# Mutating an antibody Fv against the DNA-binding protein HRm

The target, HRm from Rhizobium meliloti: MNKNELVAAVADKAGLSKADASSAVDAVFETIQGELKNGGDIRLVGFGNFSVSRREASKGRNPSTGAEVDIPARNVPKFTAGKGLKDAVN

The starting antibody Fv: VH: QVQLVQSGAEVKKPGASVKVSCKASGYTFTRHNINWMRQAPGQGLEWMGWIQLKKGWPTYADKFQGRVTFTLDTSISTAYMELSRLRSDDTAVYYCARYGTINYYAFDYWGQGTLVTVSS VL: DVVMTQSPLSLPVTLGQPASISCRSSQSTLTFNGNHLLHWYLQKPGQSPQLLIYLASKRNSGVPDRFSGSGSGTDFTLKISRVEAEDVGVYYCMQSLLVPYTFGQGTKLEIK

Predicted starting complex, target first:
């Protein structure tokens, strides 16, 4: 299922036009992205948690040359499924 | 009114460090992440990176990695940029700017700029 | 890095006439939601840059409606319908989709 198919499914389930469903789906993902960028998280009780963690600076290897390289610290977005979602797929 | 006020001009020798301050007023400081740019004389703008204000987590452009440090003092609504091992080609006006919440990663307010001159 | 290429780099304009500035990115600026993370700034002589247009086409608060932005994908245009003396300065486009954020070289607008 791609984004267009997700929008159509949301429109059917919510009784919305495809245009309104598309706007709502876009707004959900934009809101999640913005909260994560601002250092917050999104906790959907029973479903999961969107968060950001910090990966500290480290050393790695250039896969083409084998040479050691410095890997800078970076922010890593993640989703952790909650119990309800884990149970739903089993 | 939203305002970003930077520290005054500095003259430095090669190999030294400089620390530029950016004091915010007129808004909730921690709601708008701070970006740093520079502009060499007669040149265009160059993005240096940003700091996420809620957790104090910096992200640096690769070009500046290892030489630049972004820090905060939230008690006085101030962001800092420190650039070390200065070279003559680091001579520039340094700007802080904030993200706008409705502007989606655009910089809606900028500091007045801080000229840093690196000369022997 | 995303290369932002502006044209022209120098733009002499007669007062009251239209002006148009092109910005081209080496990669798409489009988000999954159809927003273009492409923004326009004006740096007036001796001043800091100021935001004119964000998301390719939206005017920032207080920006006169003679300024308009358009475009999609990799091709963007800033238009001034009637140039005024206060419009003198250097215009920059910026992309903020991919790190590092990158600016165009600037277009210097002057009254001839």
């Amino acid at each position: 299922m791609n984004k267009n198919e997700l929008v159509a499914a949301v429109a059917d389930k919510a009784g919305l036009s495809k245009a309104d469903a598309s706007s709502a789906v876009d707004a959900v993902f934009e809101t999640i992205q913005g909260e994560l960028k601002n250092g917050g998280d999104i906790r959907l009780v029973g479903f999961g948690n969107f968060s950001v963690s910090r990966r500290e600076a480290s050393k790695g290897r250039n896969p083409s040359t084998g040479a050691e390289v410095d890997i800078p610290a970076r922010n890593v977005p993640k989703f952790t499924a909650g119990k309800g979602l884990k149970d739903a797929v089993n | 009114q939203v305002q970003l006020v930077q520290s005054g001009a500095e003259v430095k020798k090669p190999g030294a460090s400089v620390k530029v301050s950016c004091k915010a007023s007129g808004y909730t400081f921690t709601r708008h992440n701070i970006n740093w740019m520079r502009q060499a004389p007669g040149q265009g703008l160059e993005w240096m990176g940003w700091i996420q204000l809620k957790k104090g987590w910096p992200t640096y452009a690769d070009k500046f990695q290892g030489r630049v440090t972004f820090t905060l003092d939230t008690s006085i609504s101030t962001a800092y940029m420190e650039l070390s091992r200065l070279r003559s080609d680091d001579t520039a006006v340094y700007y802080c700017a904030r993200y706008g919440t409705i502007n989606y990663y655009a910089f809606d307010y900028w500091g007045q700029g801080t000229l840093v001159t690196v000369s022997s | 890095d995303v290369v932002m290429t502006q044209s022209p780099l120098s733009l002499p304009v007669t007062l009251g006439q239209p002006a148009s500035i092109s910005c081209r990115s080496s990669q798409s600026t489009l988000t999954f939601n159809g927003n273009h993370l492409l923004h326009w700034y004006l740096q007036k002589p001796g001043q800091s840059p100021q935001l004119l247009i964000y998301l390719a086409s939206k005017r920032n608060s207080g920006v006169p409606d003679r300024f308009s932005g358009s475009g999609s994908g990799t091709d963007f245009t800033l238009k001034i319908s009637r140039v005024e003396a206060e419009d003198v300065g250097v215009y920059y486009c910026m992309q903020s989709l991919l790190v590092p954020y990158t600016f165009g070289q600037g277009t210097k607008l002057e009254i001839k």

All structures and outcomes described here came from computation, not measurement. Residues are numbered sequentially along each chain.

The site covered a helical stretch of the target from Asp26 to Asn38, the following loop at Gly39, a strand from Val52 to Arg54, and Lys3. In the starting model, target Lys37 was surrounded by heavy-chain Asn33, Trp50, Tyr99 and Tyr105 and by light-chain Tyr101. To one side, CDR-H2 lay against the loop and strand. To the other, CDR-L1 met target Lys3, Asp26, Phe29 and Glu30.

Each round mutated the best design so far, called the reference, and was compared with it.

## Round 1: heavy-chain tyrosine in place of Asn33, glutamate in place of Tyr99 and glutamine in place of Tyr105

The calculation strongly disfavored this triple mutation. All three original residues had contacted target Lys37, with heavy-chain Asn33 also hydrogen bonding to target Asn38 and heavy-chain Tyr105 to target Gln33. The mutant could not be placed reliably, so its contacts were unknown. Changing so much around one lysine may have undone the fit.

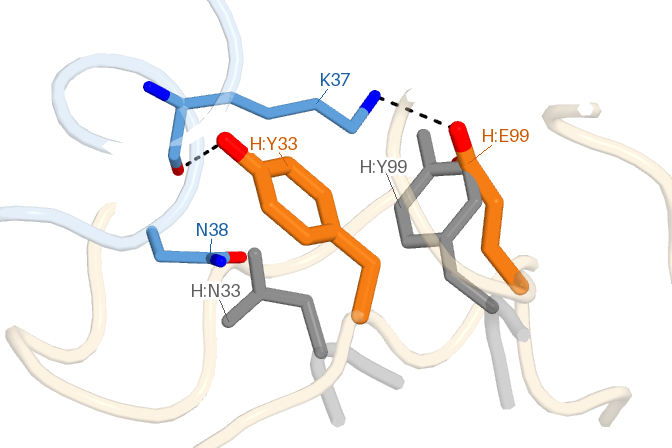
Heavy-chain tyrosine in place of Asn33 and glutamate in place of Tyr99 near target Lys37 and Asn38, with old side chains gray, new ones orange and target residues blue. These views use one predicted model apiece and draw its polar contacts as dashes; a bond that most other predictions lack is treated as absent in the text.

## Round 2: heavy-chain arginine in place of Lys54, glutamate in place of Tyr99 and asparagine in place of Tyr104

The modelled interface held level, and the reference stayed. Heavy-chain Arg54 formed a salt bridge with target Glu35, and heavy-chain Glu99 formed one with target Lys37. However, the new asparagine lacked the tyrosine's contact with target Glu30, while heavy-chain Trp50 and light-chain Tyr101 let go of target Lys37. Gains and losses may have cancelled.

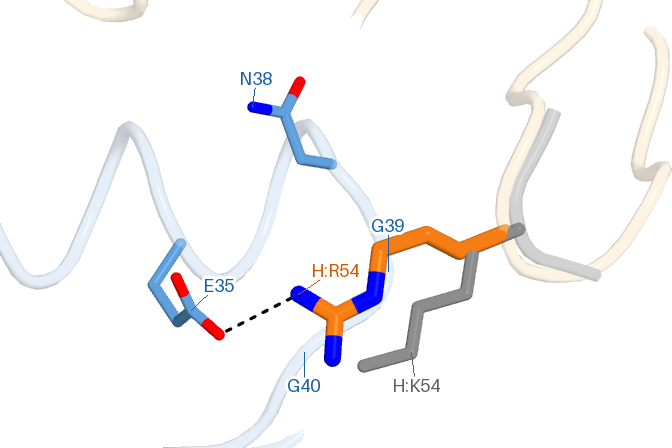
Heavy-chain arginine in place of Lys54, with target Glu35, Asn38 and Gly39.

## Round 3: heavy-chain tyrosine in place of His32 and glutamate in place of Tyr99; light-chain threonine in place of Asn33

These mutations were neither favored nor disfavored, and none was kept. Heavy-chain Glu99 again paired with target Lys37, while heavy-chain position 32 remained without a lasting contact. In CDR-L1, threonine stayed against target Asp26 and Glu30 but lacked asparagine's hydrogen bonds to target Lys3 and the Asp26 backbone.

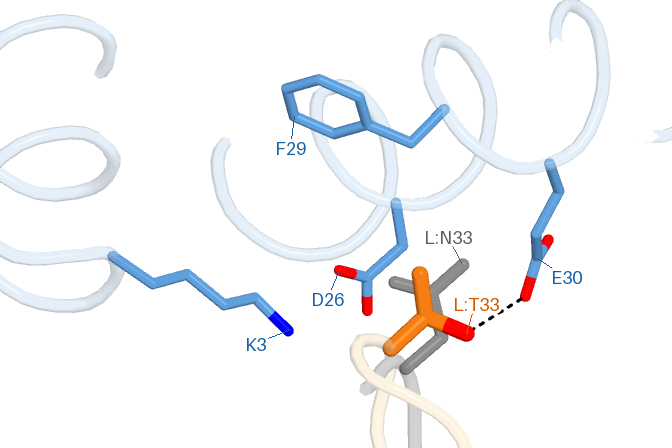
Light-chain threonine in place of Asn33, with target Lys3, Asp26 and Glu30.

## Round 4: heavy-chain asparagine in place of Gln52 and serine in place of Thr59; light-chain lysine in place of Asn35

The modelled interface deteriorated. Light-chain Lys35 replaced a hydrogen bond to target Glu30 with a salt bridge, and heavy-chain position 59 still only grazed target Asn75. Meanwhile, target Asn38 lost contact with the shortened heavy-chain residue 52 and its hydrogen bond to heavy-chain Asn33. Those losses possibly outweighed the new charge pair.

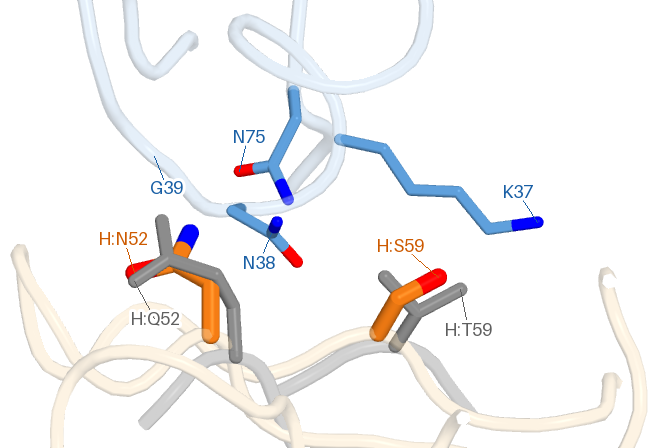
Heavy-chain asparagine in place of Gln52 and serine in place of Thr59, with target Asn38, Gly39 and Asn75.

## Round 5: light-chain threonine in place of Asn33

On its own, this mutation was favored by the calculation and entered the reference. Threonine rested against target Asp26 and Glu30 and hydrogen bonded to the latter, giving up the bonds to target Lys3 and the Asp26 backbone. The contacts alone did not explain the gain, though a compact, branched side chain may suit this helix surface. By inference, its companions in round 3 had masked the benefit.

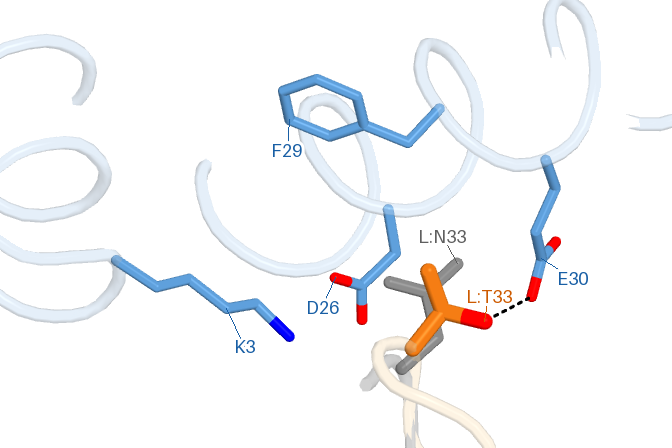
Light-chain threonine in place of Asn33, beside target Asp26, Phe29 and Glu30.

## Round 6: heavy-chain leucine in place of Asn33 and alanine in place of Thr101; light-chain leucine in place of Thr29

The modelled interface probably deteriorated, and the set was dropped. Heavy-chain Leu33 lay against target Lys37 and Asn38, but its nonpolar side chain could not reproduce asparagine's hydrogen bonds. Heavy-chain Tyr105 also lost its packing against target Lys37. The other mutated positions had no stable target contact before or after.

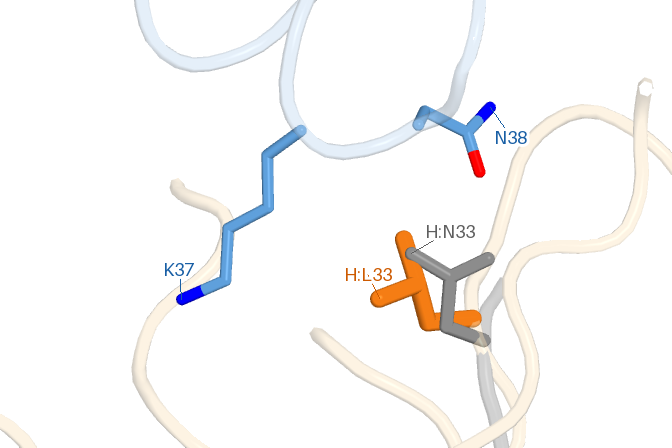
Heavy-chain leucine in place of Asn33, with target Lys37 and Asn38.

## Round 7: heavy-chain glycine in place of Trp57 and leucine in place of Ile102; light-chain histidine in place of Thr33

This combination was disfavored. The tryptophan's broad ring had covered target Val52, Ser53 and Arg54, whereas glycine offered only a backbone hydrogen bond to target Asn75. Light-chain His33 hydrogen bonded to target Gln33 instead of Glu30. Either change could have been costly, while heavy-chain position 102 stayed out of steady contact.

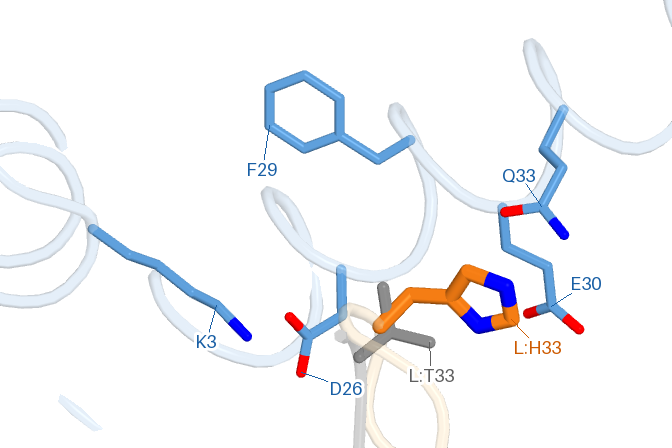
Light-chain histidine in place of Thr33, with target Asp26, Glu30 and Gln33.

## Round 8: heavy-chain valine in place of Ile102 and serine in place of Tyr104; light-chain asparagine in place of Thr33 and tyrosine in place of Leu97

The modelled interface deteriorated sharply. Light-chain Asn33 recovered its old hydrogen bonds, and heavy-chain Val102 reached target Glu30 and Gly34. Neither the new serine nor the new tyrosine engaged the target, and heavy-chain Tyr105 lost its hold on target Gln33 and Lys37. A disturbed CDR-H3 may have compounded the cost of reversing round 5.

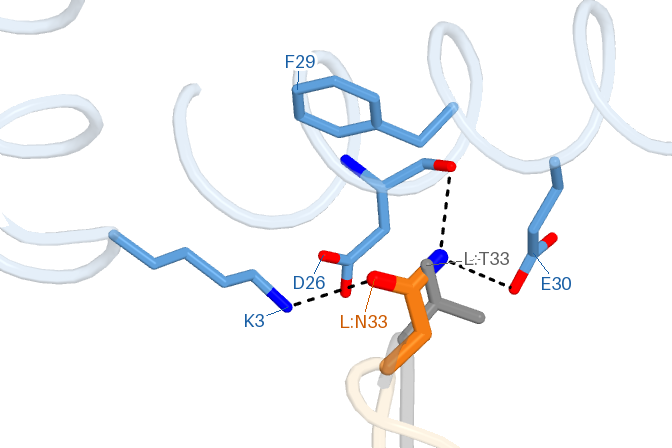
Light-chain asparagine in place of Thr33, with target Lys3, Asp26 and Glu30.

## Round 9: heavy-chain serine in place of Ile102

The calculation was indifferent, so isoleucine stayed. Neither side chain made a lasting target contact, which may explain why this CDR-H3 position tolerated a small polar residue. Contacts gained elsewhere, including a hydrogen bond from heavy-chain Tyr104 to target Glu30, brought no net benefit.

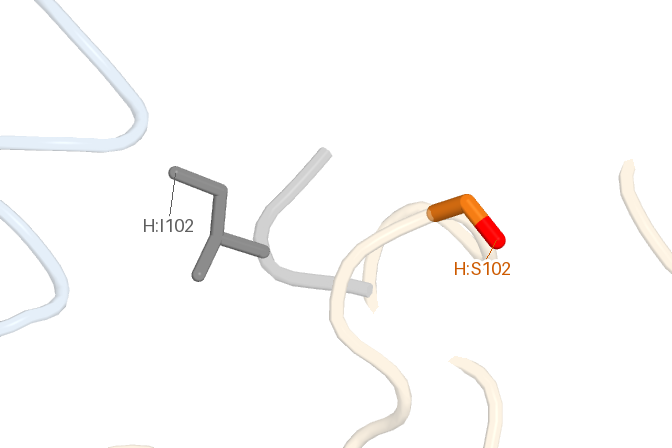
Heavy-chain serine in place of Ile102, with the old binder overlaid on the new pose and no target residue near enough to draw.

## Round 10: heavy-chain isoleucine in place of Arg31, leucine in place of Trp57 and aspartate in place of Pro58

These mutations were heavily disfavored, and no dependable model of the complex emerged. The arginine had only brushed target Asn38, but the tryptophan had covered the target strand, and the proline's backbone had hydrogen bonded to target Arg54. Together with round 7, this suggested that the large aromatic ring mattered, although neither round isolated it.

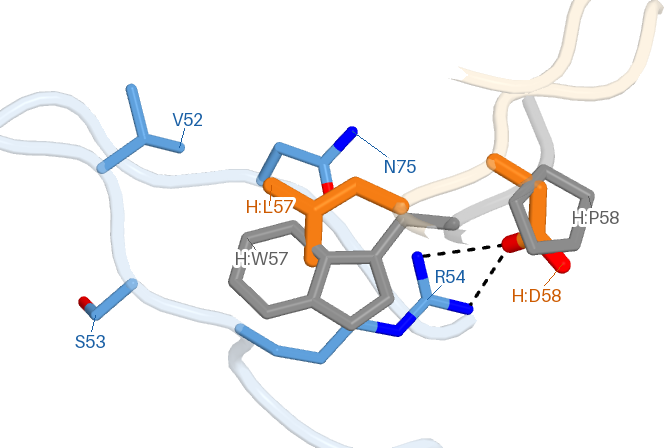
Heavy-chain leucine in place of Trp57 and aspartate in place of Pro58, with target Val52, Ser53 and Arg54.

## Round 11: heavy-chain serine in place of Gln52 and histidine in place of Lys54; light-chain histidine in place of Asn35

The calculation disfavored this set by a wide margin. The original heavy-chain pair had lain along target Asn38 and Gly39, and light-chain Asn35 had hydrogen bonded to target Glu30. Both flanks of the site were thus altered, but the mutant's placement was too uncertain to reveal a cause.

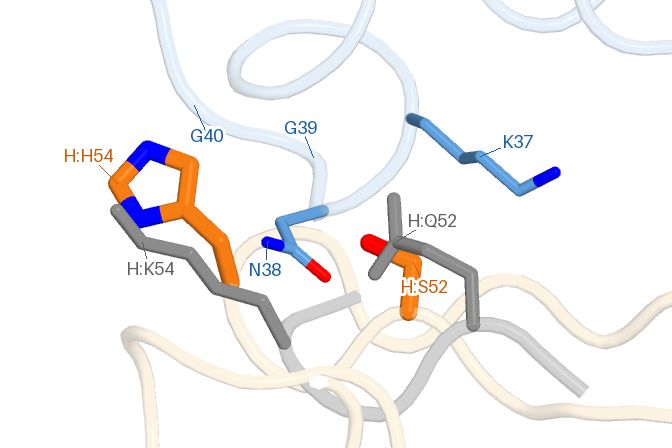
Heavy-chain histidine in place of Lys54 and serine in place of Gln52, with target Asn38, Gly39 and Gly40.

## Round 12: heavy-chain valine in place of Gln52 and leucine in place of Asn103; light-chain lysine in place of Asn35 and alanine in place of Asn60

The modelled interface improved slightly, and all four mutations were carried forward. Valine touched target Asn38 and Gly39 more lightly than glutamine had, and the leucine and alanine made no steady contacts. Salt bridges formed from light-chain Lys35 to target Glu30 and from heavy-chain Lys54 to target Glu35. Matching these acidic residues plausibly helped, although the same light-chain lysine had been part of a disfavored set in round 4.

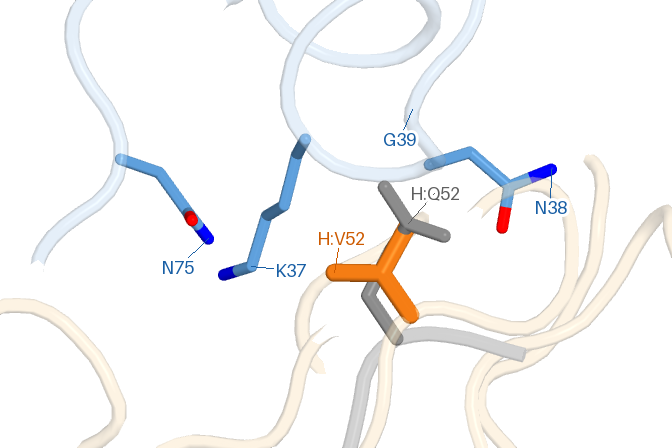
Heavy-chain valine in place of Gln52, with target Lys37, Asn38, Gly39 and Asn75.

## Round 13: heavy-chain asparagine in place of Thr30, leucine in place of Asn33, asparagine in place of Val52 and arginine in place of Lys54

The calculation showed no real preference, leaving the reference unchanged. All four new residues contacted target Asn38, and arginine preserved the salt bridge to target Glu35. Leucine, however, gave up the hydrogen bond to the target Lys37 backbone. A busier interface was not necessarily a better one.

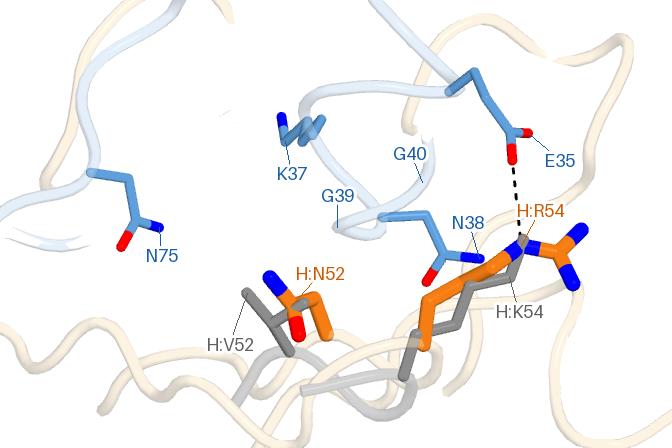
Heavy-chain arginine in place of Lys54 and asparagine in place of Val52, with target Glu35, Asn38 and Gly39.

## Round 14: heavy-chain glutamate in place of Tyr99; light-chain serine in place of Thr31 and asparagine in place of His36

Slightly favored by the calculation, this design became the reference. Where tyrosine had simply leaned on target Lys37, glutamate supplied a complementary charge and a salt bridge. Neither light-chain position contacted the target steadily. The same bridge had appeared without net gain in rounds 2 and 3, so any benefit may have depended on its surroundings.

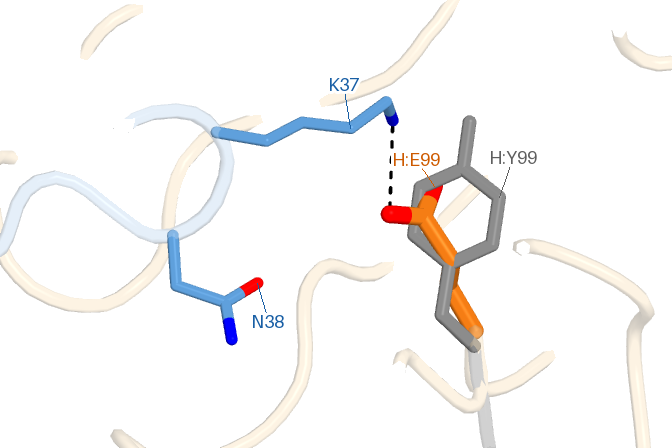
Heavy-chain glutamate in place of Tyr99, with target Lys37 and Asn38.

## Round 15: heavy-chain leucine in place of Asn33

The modelled interface was about as good as before, and asparagine was retained. Leucine traded the hydrogen bond to the target Lys37 backbone for packing against target Lys37 and Asn38, while light-chain Phe32 lost its backbone bond to target Lys3. The even trade suggested that this leucine need not have caused the probable setback in round 6.

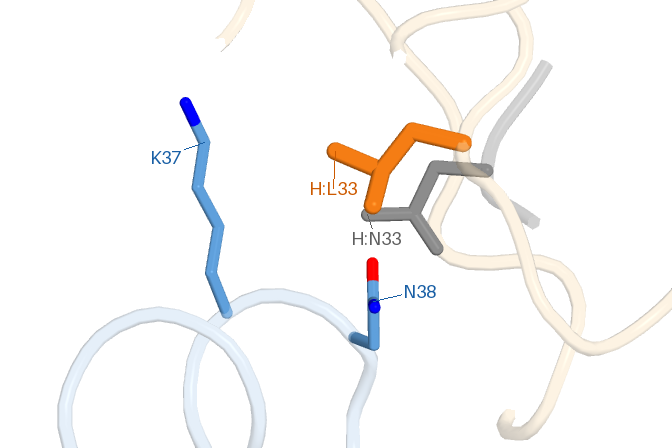
Heavy-chain leucine in place of Asn33, beside target Lys37 and Asn38.

## Round 16: heavy-chain asparagine in place of Gly100 and leucine in place of Tyr104; light-chain valine in place of Leu30

The modelled interface improved, and all three mutations were kept. Heavy-chain Leu104 stayed against target Glu30 without the tyrosine's hydrogen bond, and the other two positions had no stable contacts. Heavy-chain Tyr105 gained packing against target Gln33, and the heavy-chain Arg31 backbone bonded to target Asn38. The loops may have settled better, but no single mutation could be credited.

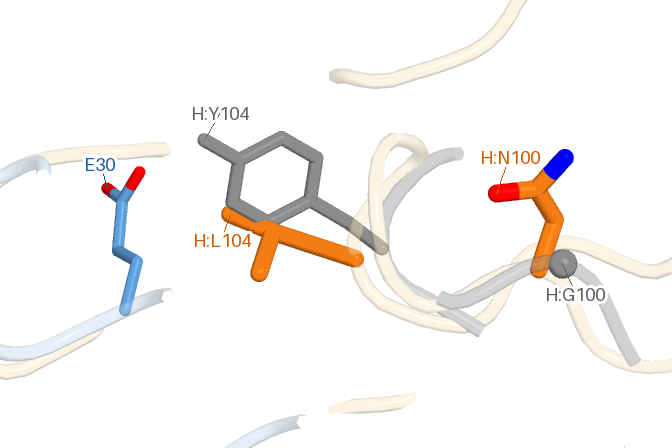
Heavy-chain leucine in place of Tyr104 and asparagine in place of Gly100, with target Glu30.

## The resulting design

The round 16 design was the best overall, strongly favored by the calculation over the start. It combined the mutations of rounds 5, 12, 14 and 16.

Its sequence: VH: QVQLVQSGAEVKKPGASVKVSCKASGYTFTRHNINWMRQAPGQGLEWMGWIVLKKGWPTYADKFQGRVTFTLDTSISTAYMELSRLRSDDTAVYYCARENTILLYAFDYWGQGTLVTVSS VL: DVVMTQSPLSLPVTLGQPASISCRSSQSTVSFTGKNLLHWYLQKPGQSPQLLIYLASKRASGVPDRFSGSGSGTDFTLKISRVEAEDVGVYYCMQSLLVPYTFGQGTKLEIK

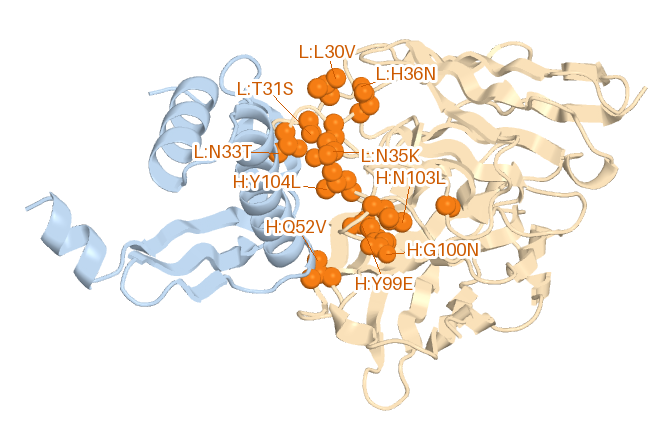
The final complex, with the target pale blue, the binder pale orange and side chains that differ from the start as orange spheres.

## What the predictions favor against HRm

At the center, the predictions favored enclosing target Lys37 with aromatic residues (heavy-chain Trp50 and Tyr105, light-chain Tyr101), joined in the best design by acidic heavy-chain Glu99. Heavy-chain position 33 accepted either asparagine or leucine.

Near target Asp26 and Glu30, they favored threonine at light-chain position 33, the only gain traced to a single mutation. The best design also set light-chain Phe32 against target Phe29, light-chain Lys35 and heavy-chain Leu104 against target Glu30, and a positive side chain at heavy-chain position 54 opposite target Glu35. Along the target strand, it kept the large ring of heavy-chain Trp57 and the backbone bond of heavy-chain Pro58.

The predictions argued against combinations that removed heavy-chain Trp57, replaced or loosened heavy-chain Tyr105, or gave up light-chain Thr33. Extra hydrogen bonds and salt bridges did not reliably improve predicted binding, so each is best weighed against the contacts it displaces.